The binder here covers a patch of helices and short loops on a carboxymuconolactone decarboxylase family protein from Thermoplasmata, a surface that mixes charged and hydrophobic side chains. The binder is a nanobody of 112 residues. All the structures and effects described are computed, not measured.

Target sequence: MKKDPEQQEEMERRLAEEEKIVGHVPVVHQILSDRPDMLLPNLDVSESMFAGEKVLPHKVKHLIALGAAVAGGSPYCIRAQMENAKMFGATEDEVLEALQIACYMGMTRGQSISFRVFADVFGKEYTE

Starting nanobody: EVQLVESGGGLVQAGGSLRLSCVASGILIGGYAIAWYRQPPGNERDWVATINRERLNYADSVKGRFTVSRDNAKNTLYLQMNSLEPEDTATYYCWDYLVRIWGQGTLVTVSS

Predicted structure:
Amino acid sequence: MKKDPEQQEEMERRLAEEEKIVGHVPVVHQILSDRPDMLLPNLDVSESMFAGEKVLPHKVKHLIALGAAVAGGSPYCIRAQMENAKMFGATEDEVLEALQIACYMGMTRGQSISFRVFADVFGKEYTE
Amino acid sequence: EVQLVESGGGLVQAGGSLRLSCVASGILIGGYAIAWYRQPPGNERDWVATINRERLNYADSVKGRFTVSRDNAKNTLYLQMNSLEPEDTATYYCWDYLVRIWGQGTLVTVSS
């Protein structure tokens, strides 16, 4: 299938810039570089949320991302997003509160799922 | 609000030196990649140098002549430019990779 020359050129430009700034092209982006039609939308999604001023303050965006990283259980993402939030002025107390909120959401999800299974296994009936 | 403000530009003779500053507000310098770019008159912006935590990276055209440094207490990035050449004439910008914003730029003119 013939690739779109404009997409190819744009992708190569954005990857070259990433390499200059970050020092390498991430493996995910290397893999997707055979598909500019997939890679360019991924980069645009990130830019639409994190580049420049949008609606949410940058601190808030990174605290939200931190919460998602806690839910996903990735120590690397947790560290990265915590460091980013700190760069935008998140205090120790704000970060700790965000962590507690994220952990609490995990706890209540576990309860919501497991308690319904409990009711089913033990033949209990409850109104939703 | 995140802002980057460049200063220190001016007119200098070939062989001379200048130090540029980029003062940041709304973001702490030193946590992620921040870079210097330059835009020669009538041309596109070109990458000059990056500091990413402890790693320094320079364009071939400026290696050995330019040095990037930072002062975290002042939240300021510096570009020390030595052995300046007329080809270094440009408006110099700092750019933060995390927020993807530019400063207003500072003009450097190198006369022969």

Residues are numbered sequentially along each chain, not by an antibody scheme. Each step mutates the best design so far and is compared with it. At the outset, the nanobody has no reliably predicted position on the target.

Step 1 puts asparagine in place of Arg53 in CDR2, which is expected to hurt. A long, positive side chain becomes a short, neutral one, but neither version docks convincingly, so there are no dependable contacts to explain the result. The starting design stays.

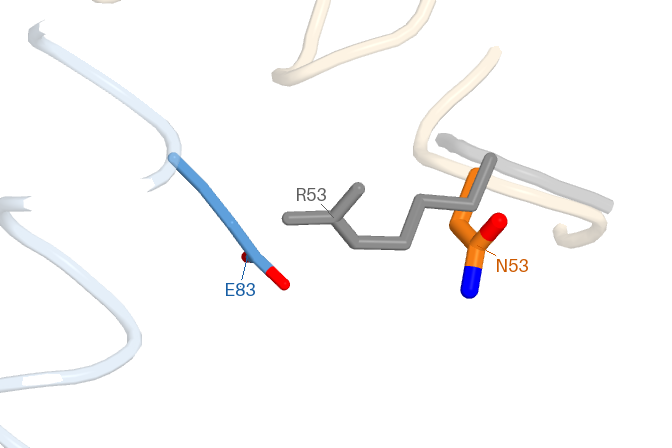
Asparagine in place of the binder's Arg53, shown with the target's Glu83, with the old side chain gray, the new one orange and the target blue. Only one of the repeated predictions is pictured each time, with dashes for its possible hydrogen bonds; some don't hold up in repeat predictions, and the text doesn't count them.

Step 2, leucine in place of Gly31 in CDR1, is also expected to hurt. Leucine adds bulk and restricts a backbone that glycine leaves flexible. With the placement still uncertain, it is unclear whether either matters, and the mutation is dropped.

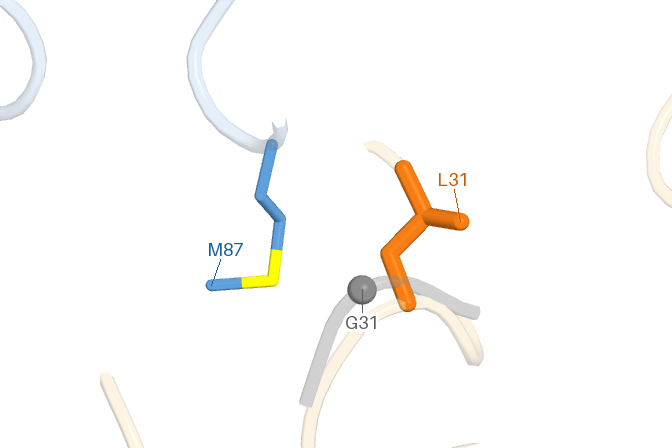
Leucine in place of Gly31, shown with the target's Met87, with the old binder laid onto the new pose.

In step 3, threonine in place of Val99 in CDR3 is expected to help, and the nanobody now takes up a credible position. Thr99 makes a backbone-to-backbone hydrogen bond with the target's Gly52 and rests against its His58 and Phe88. Threonine keeps valine's branched shape but swaps a methyl for a hydroxyl, which may suit a spot bordered by both polar and aromatic groups. The hydrogen bond does not use that hydroxyl, though, so it cannot be the whole explanation. This becomes the best design so far.

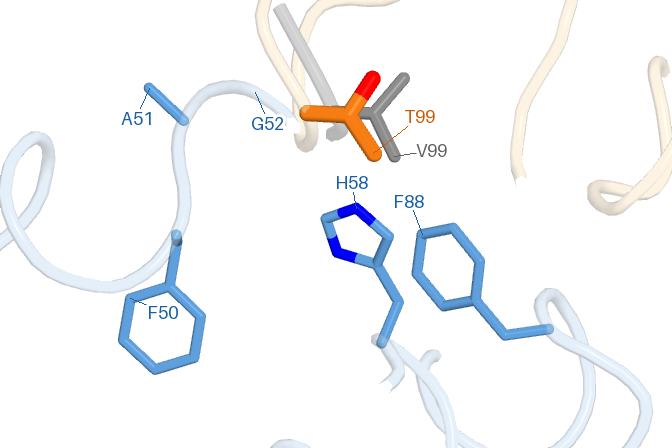
Threonine in place of Val99, shown with the target's Phe50, Ala51, Gly52, His58 and Phe88.

Step 4 combines phenylalanine in place of Leu28 in CDR1 with histidine in place of Ile101 in CDR3. The pair is expected to hurt badly. Leu28 had lain against the target's Met87, their backbones hydrogen bonded, while Ile101 covered the target's Gly52 and Glu53. With rings at both positions, the docking becomes unreliable. Either ring could be a poor fit, and neither is kept.

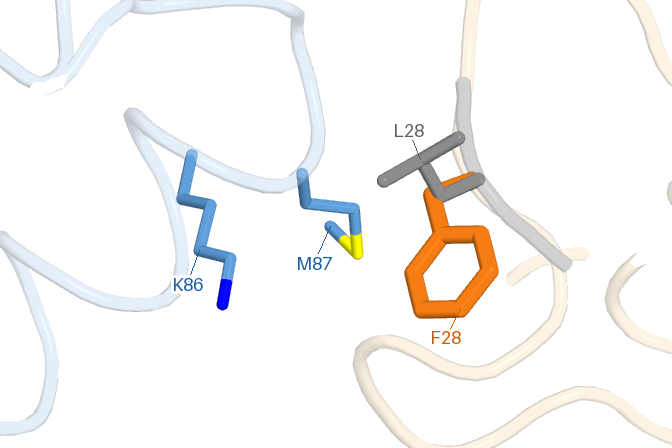
Phenylalanine in place of Leu28, shown with the target's Lys86 and Met87.

Step 5 brings glutamine in place of Asn57 in CDR2 and leucine in place of Thr99, which together are expected to hurt. Asn57 had hydrogen bonded to the backbone of the target's Lys20, and Thr99 had sat by its Gly52, His58 and Phe88. Both replacements are longer and might disturb these close approaches, but the mutant has no dependable placement to show which is responsible. Both are discarded.

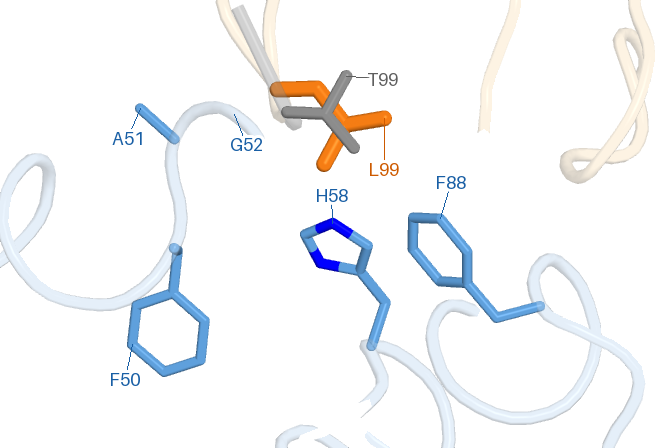
Leucine in place of Thr99, shown with the target's Phe50, Ala51, Gly52, His58 and Phe88.

With leucine in place of Tyr97 in CDR3, step 6 is expected to hurt a great deal. The tyrosine had covered the target's Ile21 and Val22, and without it the nanobody no longer settles in a clear position. Leucine is hydrophobic too, so the patch probably needs the reach or broad face of the ring. Tyr97 stays.

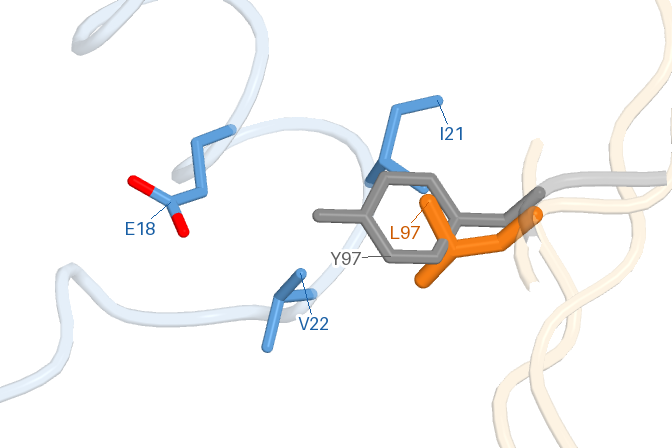
Leucine in place of Tyr97, shown with the target's Glu18, Ile21 and Val22.

Step 7 tries arginine in place of Ile101, and this is expected to hurt severely. Isoleucine had packed against the target's Gly52 and Glu53. A positive charge near a glutamate looks attractive on paper, yet no trustworthy complex emerges. A compact, nonpolar side chain seems to suit this loop better, and Ile101 is retained.

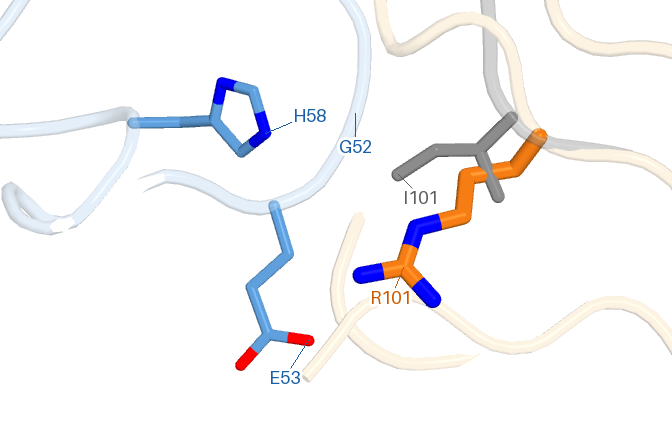
Arginine in place of Ile101, shown with the target's Gly52, Glu53 and His58.

Step 8 pairs tyrosine in place of Arg55 in CDR2 with methionine in place of Leu98 in CDR3, a combination expected to help. Arg55 had no consistent contact, whereas Tyr55 hydrogen bonds to the backbone of the target's Glu19 and Lys20 and lies against its Val22 and Gly23. Tyrosine can offer both a polar group and a flat surface to such a helix end. Met98 meets the same target residues as leucine did: Asn84, Met87 and Phe88. The visible gain is at position 55, but the credit cannot be divided, and both mutations are carried forward.

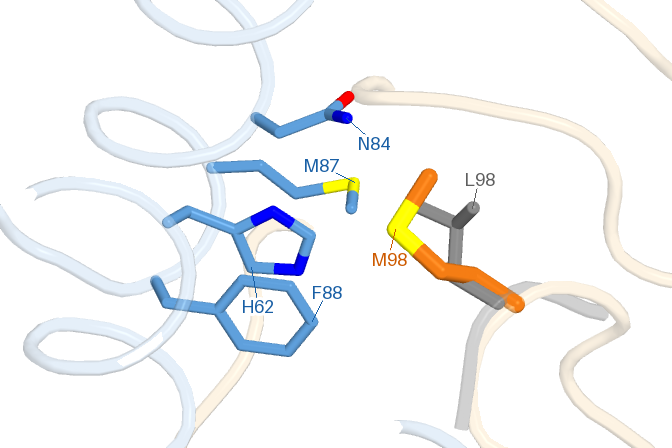
Methionine in place of Leu98, shown with the target's His62, Asn84, Met87 and Phe88.

Leucine in place of Arg100 in CDR3, step 9, is expected to hurt. The arginine forms salt bridges with the target's Glu17 and Glu47 and leans on its Ala51. Leucine still touches Glu47 and Ala51 but cannot pair with a charge. The binder's Tyr37 picks up a hydrogen bond to Glu17, while its Asn57 loses the one to Lys20. This acidic spot apparently prefers a positive partner, so Arg100 stays.

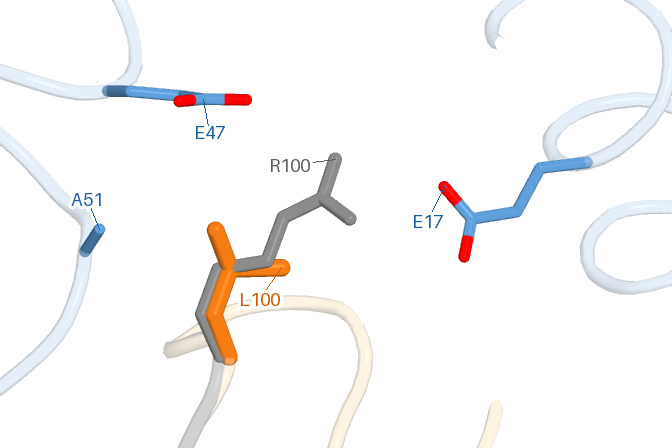
Leucine in place of Arg100, shown with the target's Glu17, Glu47 and Ala51.

Step 10 returns to arginine in place of Ile101, now alongside Tyr55 and Met98, and again it is expected to hurt. This time the complex holds together, but the arginine finds no lasting partner. The binder's Thr99 loses its backbone bond to the target's Gly52, and its Val2 loses both a hydrogen bond to Glu53 and contact with Phe88. Ile101, which is kept, may therefore help seat its neighbors as well.

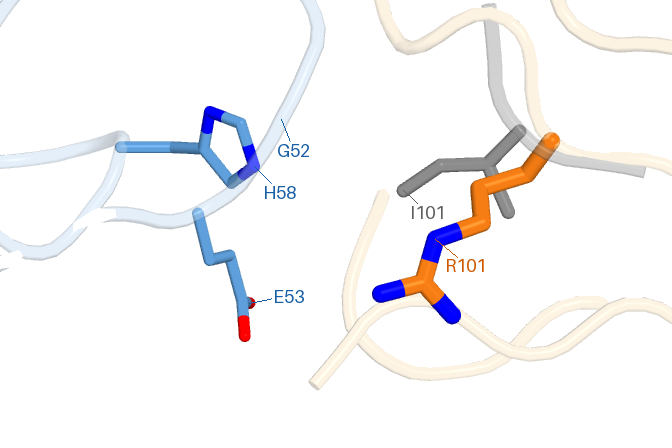
Arginine in place of Ile101, shown with the target's Gly52, Glu53 and His58.

In step 11, serine in place of Ile27 in CDR1 is expected to hurt substantially. Isoleucine packs against the target's Met87 and Phe88, while serine offers a hydrogen bond to the Met87 backbone instead. The binder's Leu28 loses its own backbone bond there, Tyr32 leaves Met87, and Val2 loses its bond to Glu53. New contacts appear, including the binder's Leu28 on Phe88 and Tyr97 bonding to Glu18, but they seem a poor exchange for hydrophobic cover. The serine is dropped.

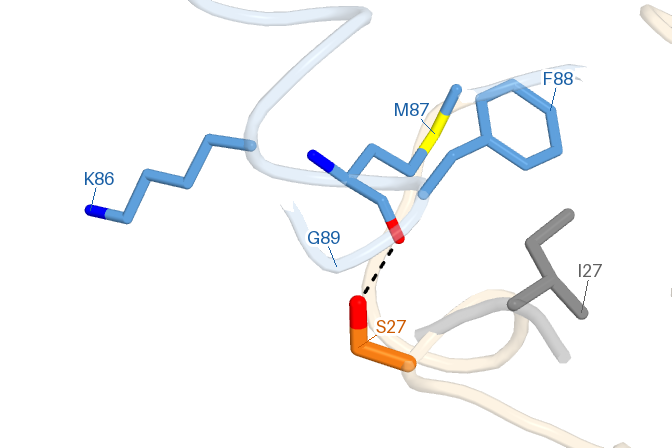
Serine in place of Ile27, shown with the target's Lys86, Met87, Phe88 and Gly89.

Step 12 makes two CDR1 mutations, tryptophan in place of Gly26 and valine in place of Ala35, and they are expected to hurt greatly. Gly26 only grazed the target's Phe88, as Ala35 did its Ile21. Enlarging them leaves no convincing complex. Crowding or a change in loop shape could be the cause, at either position, and neither mutation is kept.

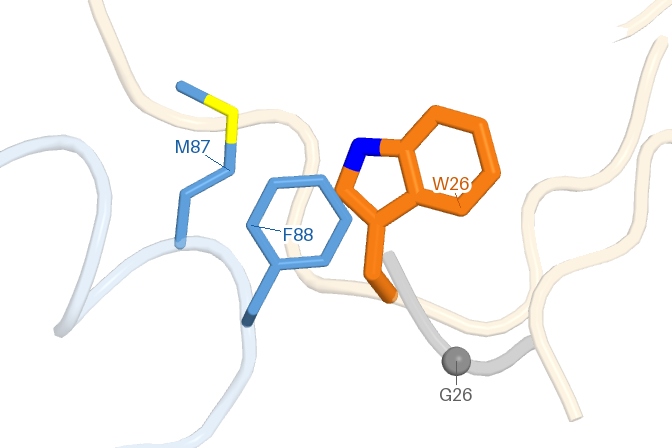
Tryptophan in place of Gly26, shown with the target's Met87 and Phe88.

For step 13, valine in place of Thr50 in CDR2 is expected to help. Both residues pack on the target's Ile21, but valine presents a methyl where threonine had a hydroxyl, plausibly a better match for a purely hydrocarbon side chain. Elsewhere, the binder's Tyr55 gains contact with the target's Lys20, and Tyr32 comes off Met87. Val50 joins the best design so far.

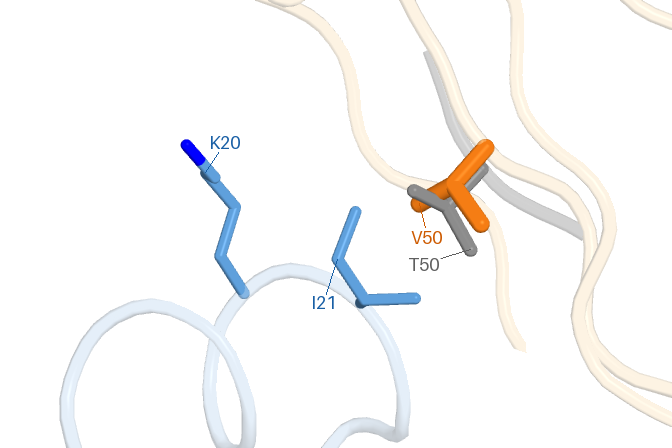
Valine in place of Thr50, shown with the target's Lys20 and Ile21.

Step 14, isoleucine in place of Leu28, is expected to make little difference. The isomer keeps both the packing and the backbone hydrogen bond with the target's Met87, suggesting that the exact branching is unimportant here. With nothing gained, Leu28 stays.

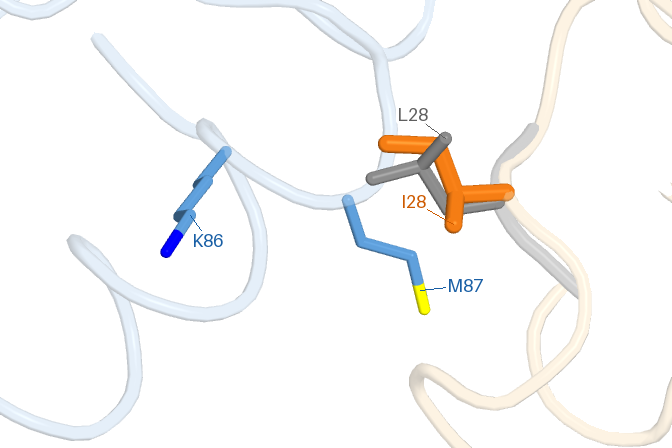
Isoleucine in place of Leu28, shown with the target's Lys86 and Met87.

Step 15 takes isoleucine in place of Leu28 together with aspartate in place of Tyr32, also in CDR1. The pair is expected neither to help nor to hurt appreciably. Ile28 again preserves the contacts with the target's Met87. Tyr32 had rested on the target's Val22, whereas Asp32 touches Met87, so the ring's contact appears dispensable. Neither mutation is adopted.

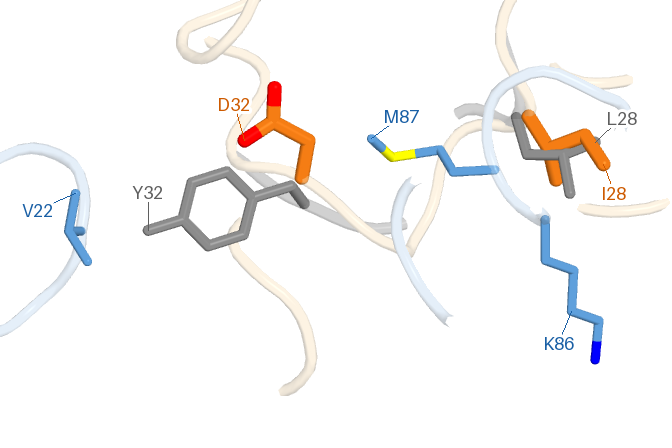
Isoleucine in place of Leu28 and aspartate in place of Tyr32, shown with the target's Val22, Lys86 and Met87.

Step 16 restores two starting residues, with leucine in place of Met98 and valine in place of Thr99. This is expected to hurt heavily. Leu98 keeps the target's Met87 and Phe88 but no longer reaches Asn84, while Val99 retains the backbone bond to Gly52 and the packing on His58 and Phe88. Farther off, the binder's Tyr55 and Asn57 lose their bonds to the target's Glu19 and Lys20, respectively, and Ile101 slips off Glu53, although Arg100 gains packing on Glu47. The two CDR3 residues may influence how the whole nanobody sits, though their separate roles are unresolved. Met98 and Thr99 stay.

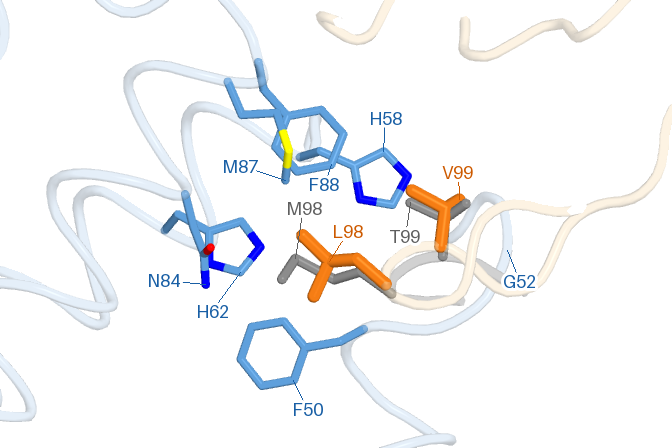
Leucine in place of Met98 and valine in place of Thr99, shown with the target's Gly52, His58, Asn84, Met87 and Phe88.

Methionine in place of Tyr32, step 17, is expected to hurt. The contact moves from the target's Val22 to Met87. Aspartate made the same switch without a penalty in step 15, so the contacts do not explain this result. The methionine is set aside.

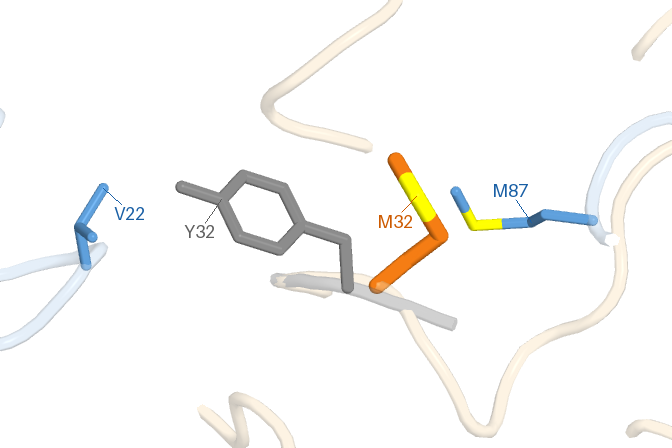
Methionine in place of Tyr32, shown with the target's Val22 and Met87.

Step 18 tests aspartate in place of Tyr32 alone, and it is expected to leave things about the same. Asp32 again touches the target's Met87 instead of Val22. This agrees with step 15 and suggests that Ile28 was not masking a cost. The best design so far keeps Tyr32.

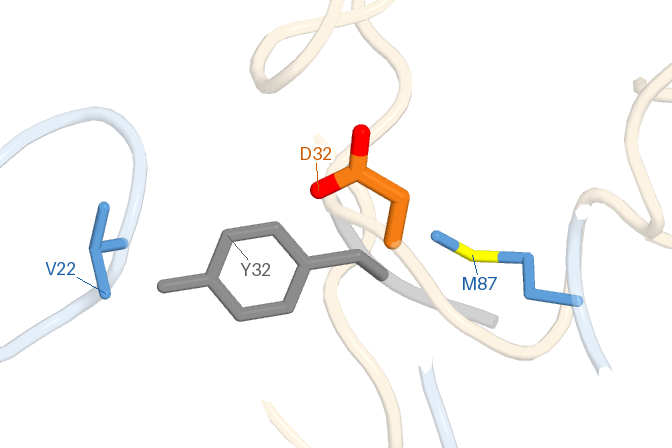
Aspartate in place of Tyr32, shown with the target's Val22 and Met87.

In step 19, arginine in place of Asn57 is expected to hurt. Asparagine hydrogen bonds to the backbone of the target's Lys20, but arginine only brushes Glu19 and Lys20. The binder's Tyr55 loses its bond to Glu19 and its packing on Lys20, and framework residue Trp47 leaves Ile21. A new bond from the binder's Asn52 to the Ile21 backbone does not compensate. The short amide probably fits this close approach better, and it stays.

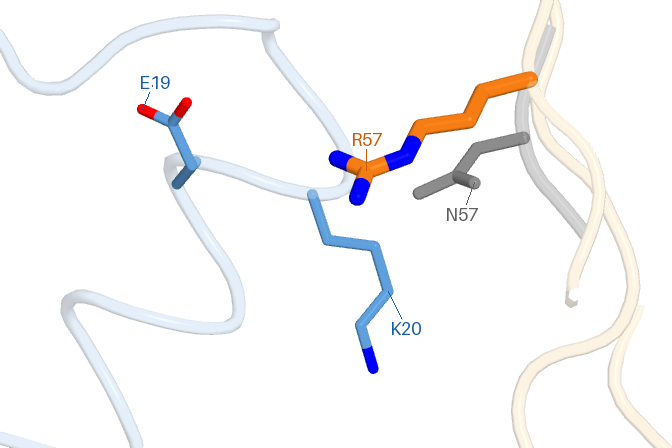
Arginine in place of Asn57, shown with the target's Glu19 and Lys20.

The best design overall is the one from step 13, carrying Val50, Tyr55, Met98 and Thr99. It is predicted to be far better than the start, although its modelled interface is only moderately certain.

Final nanobody: EVQLVESGGGLVQAGGSLRLSCVASGILIGGYAIAWYRQPPGNERDWVAVINREYLNYADSVKGRFTVSRDNAKNTLYLQMNSLEPEDTATYYCWDYMTRIWGQGTLVTVSS

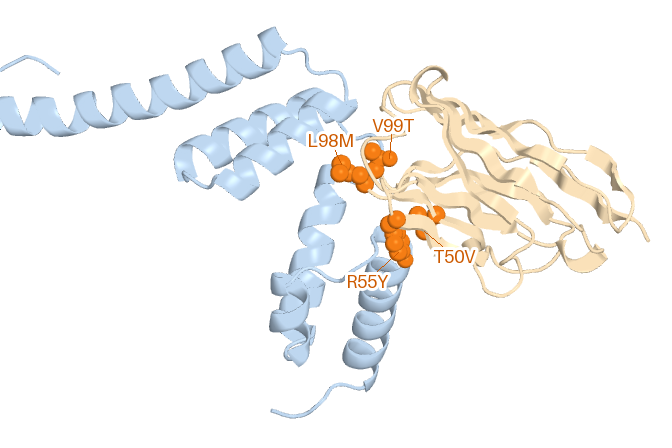
The whole final complex, with the target pale blue, the binder pale orange and the side chains that differ from the start as orange spheres.

The predictions favor a binder that covers two hydrophobic patches on this target. Ile21 and Val22 take the aromatic ring of the binder's Tyr97, with the small, nonpolar Val50 and the rings of Trp47 and Trp95 also on Ile21. Met87 and Phe88 take the binder's Ile27 and Met98, while leucine or isoleucine at position 28 lies against Met87 and bonds to its backbone.

Around those patches, the predictions favor well-placed polar groups: the binder's Tyr55 and short Asn57 against the target backbone at Glu19 and Lys20, and a positive Arg100 between Glu17 and Glu47. The target's loop at Gly52 and Glu53 is best served by compact residues, Thr99 and Ile101. Position 32 accepts tyrosine or aspartate, but does less well with methionine.

The changes to avoid are trading hydrophobic cover for a small polar residue at 27, removing the ring at 97 or the charge at 100, and putting arginine at 57 or 101 just because a glutamate is nearby. Added bulk at 26, 28, 35 and 99 also calls for caution, though it was only tried in paired mutations.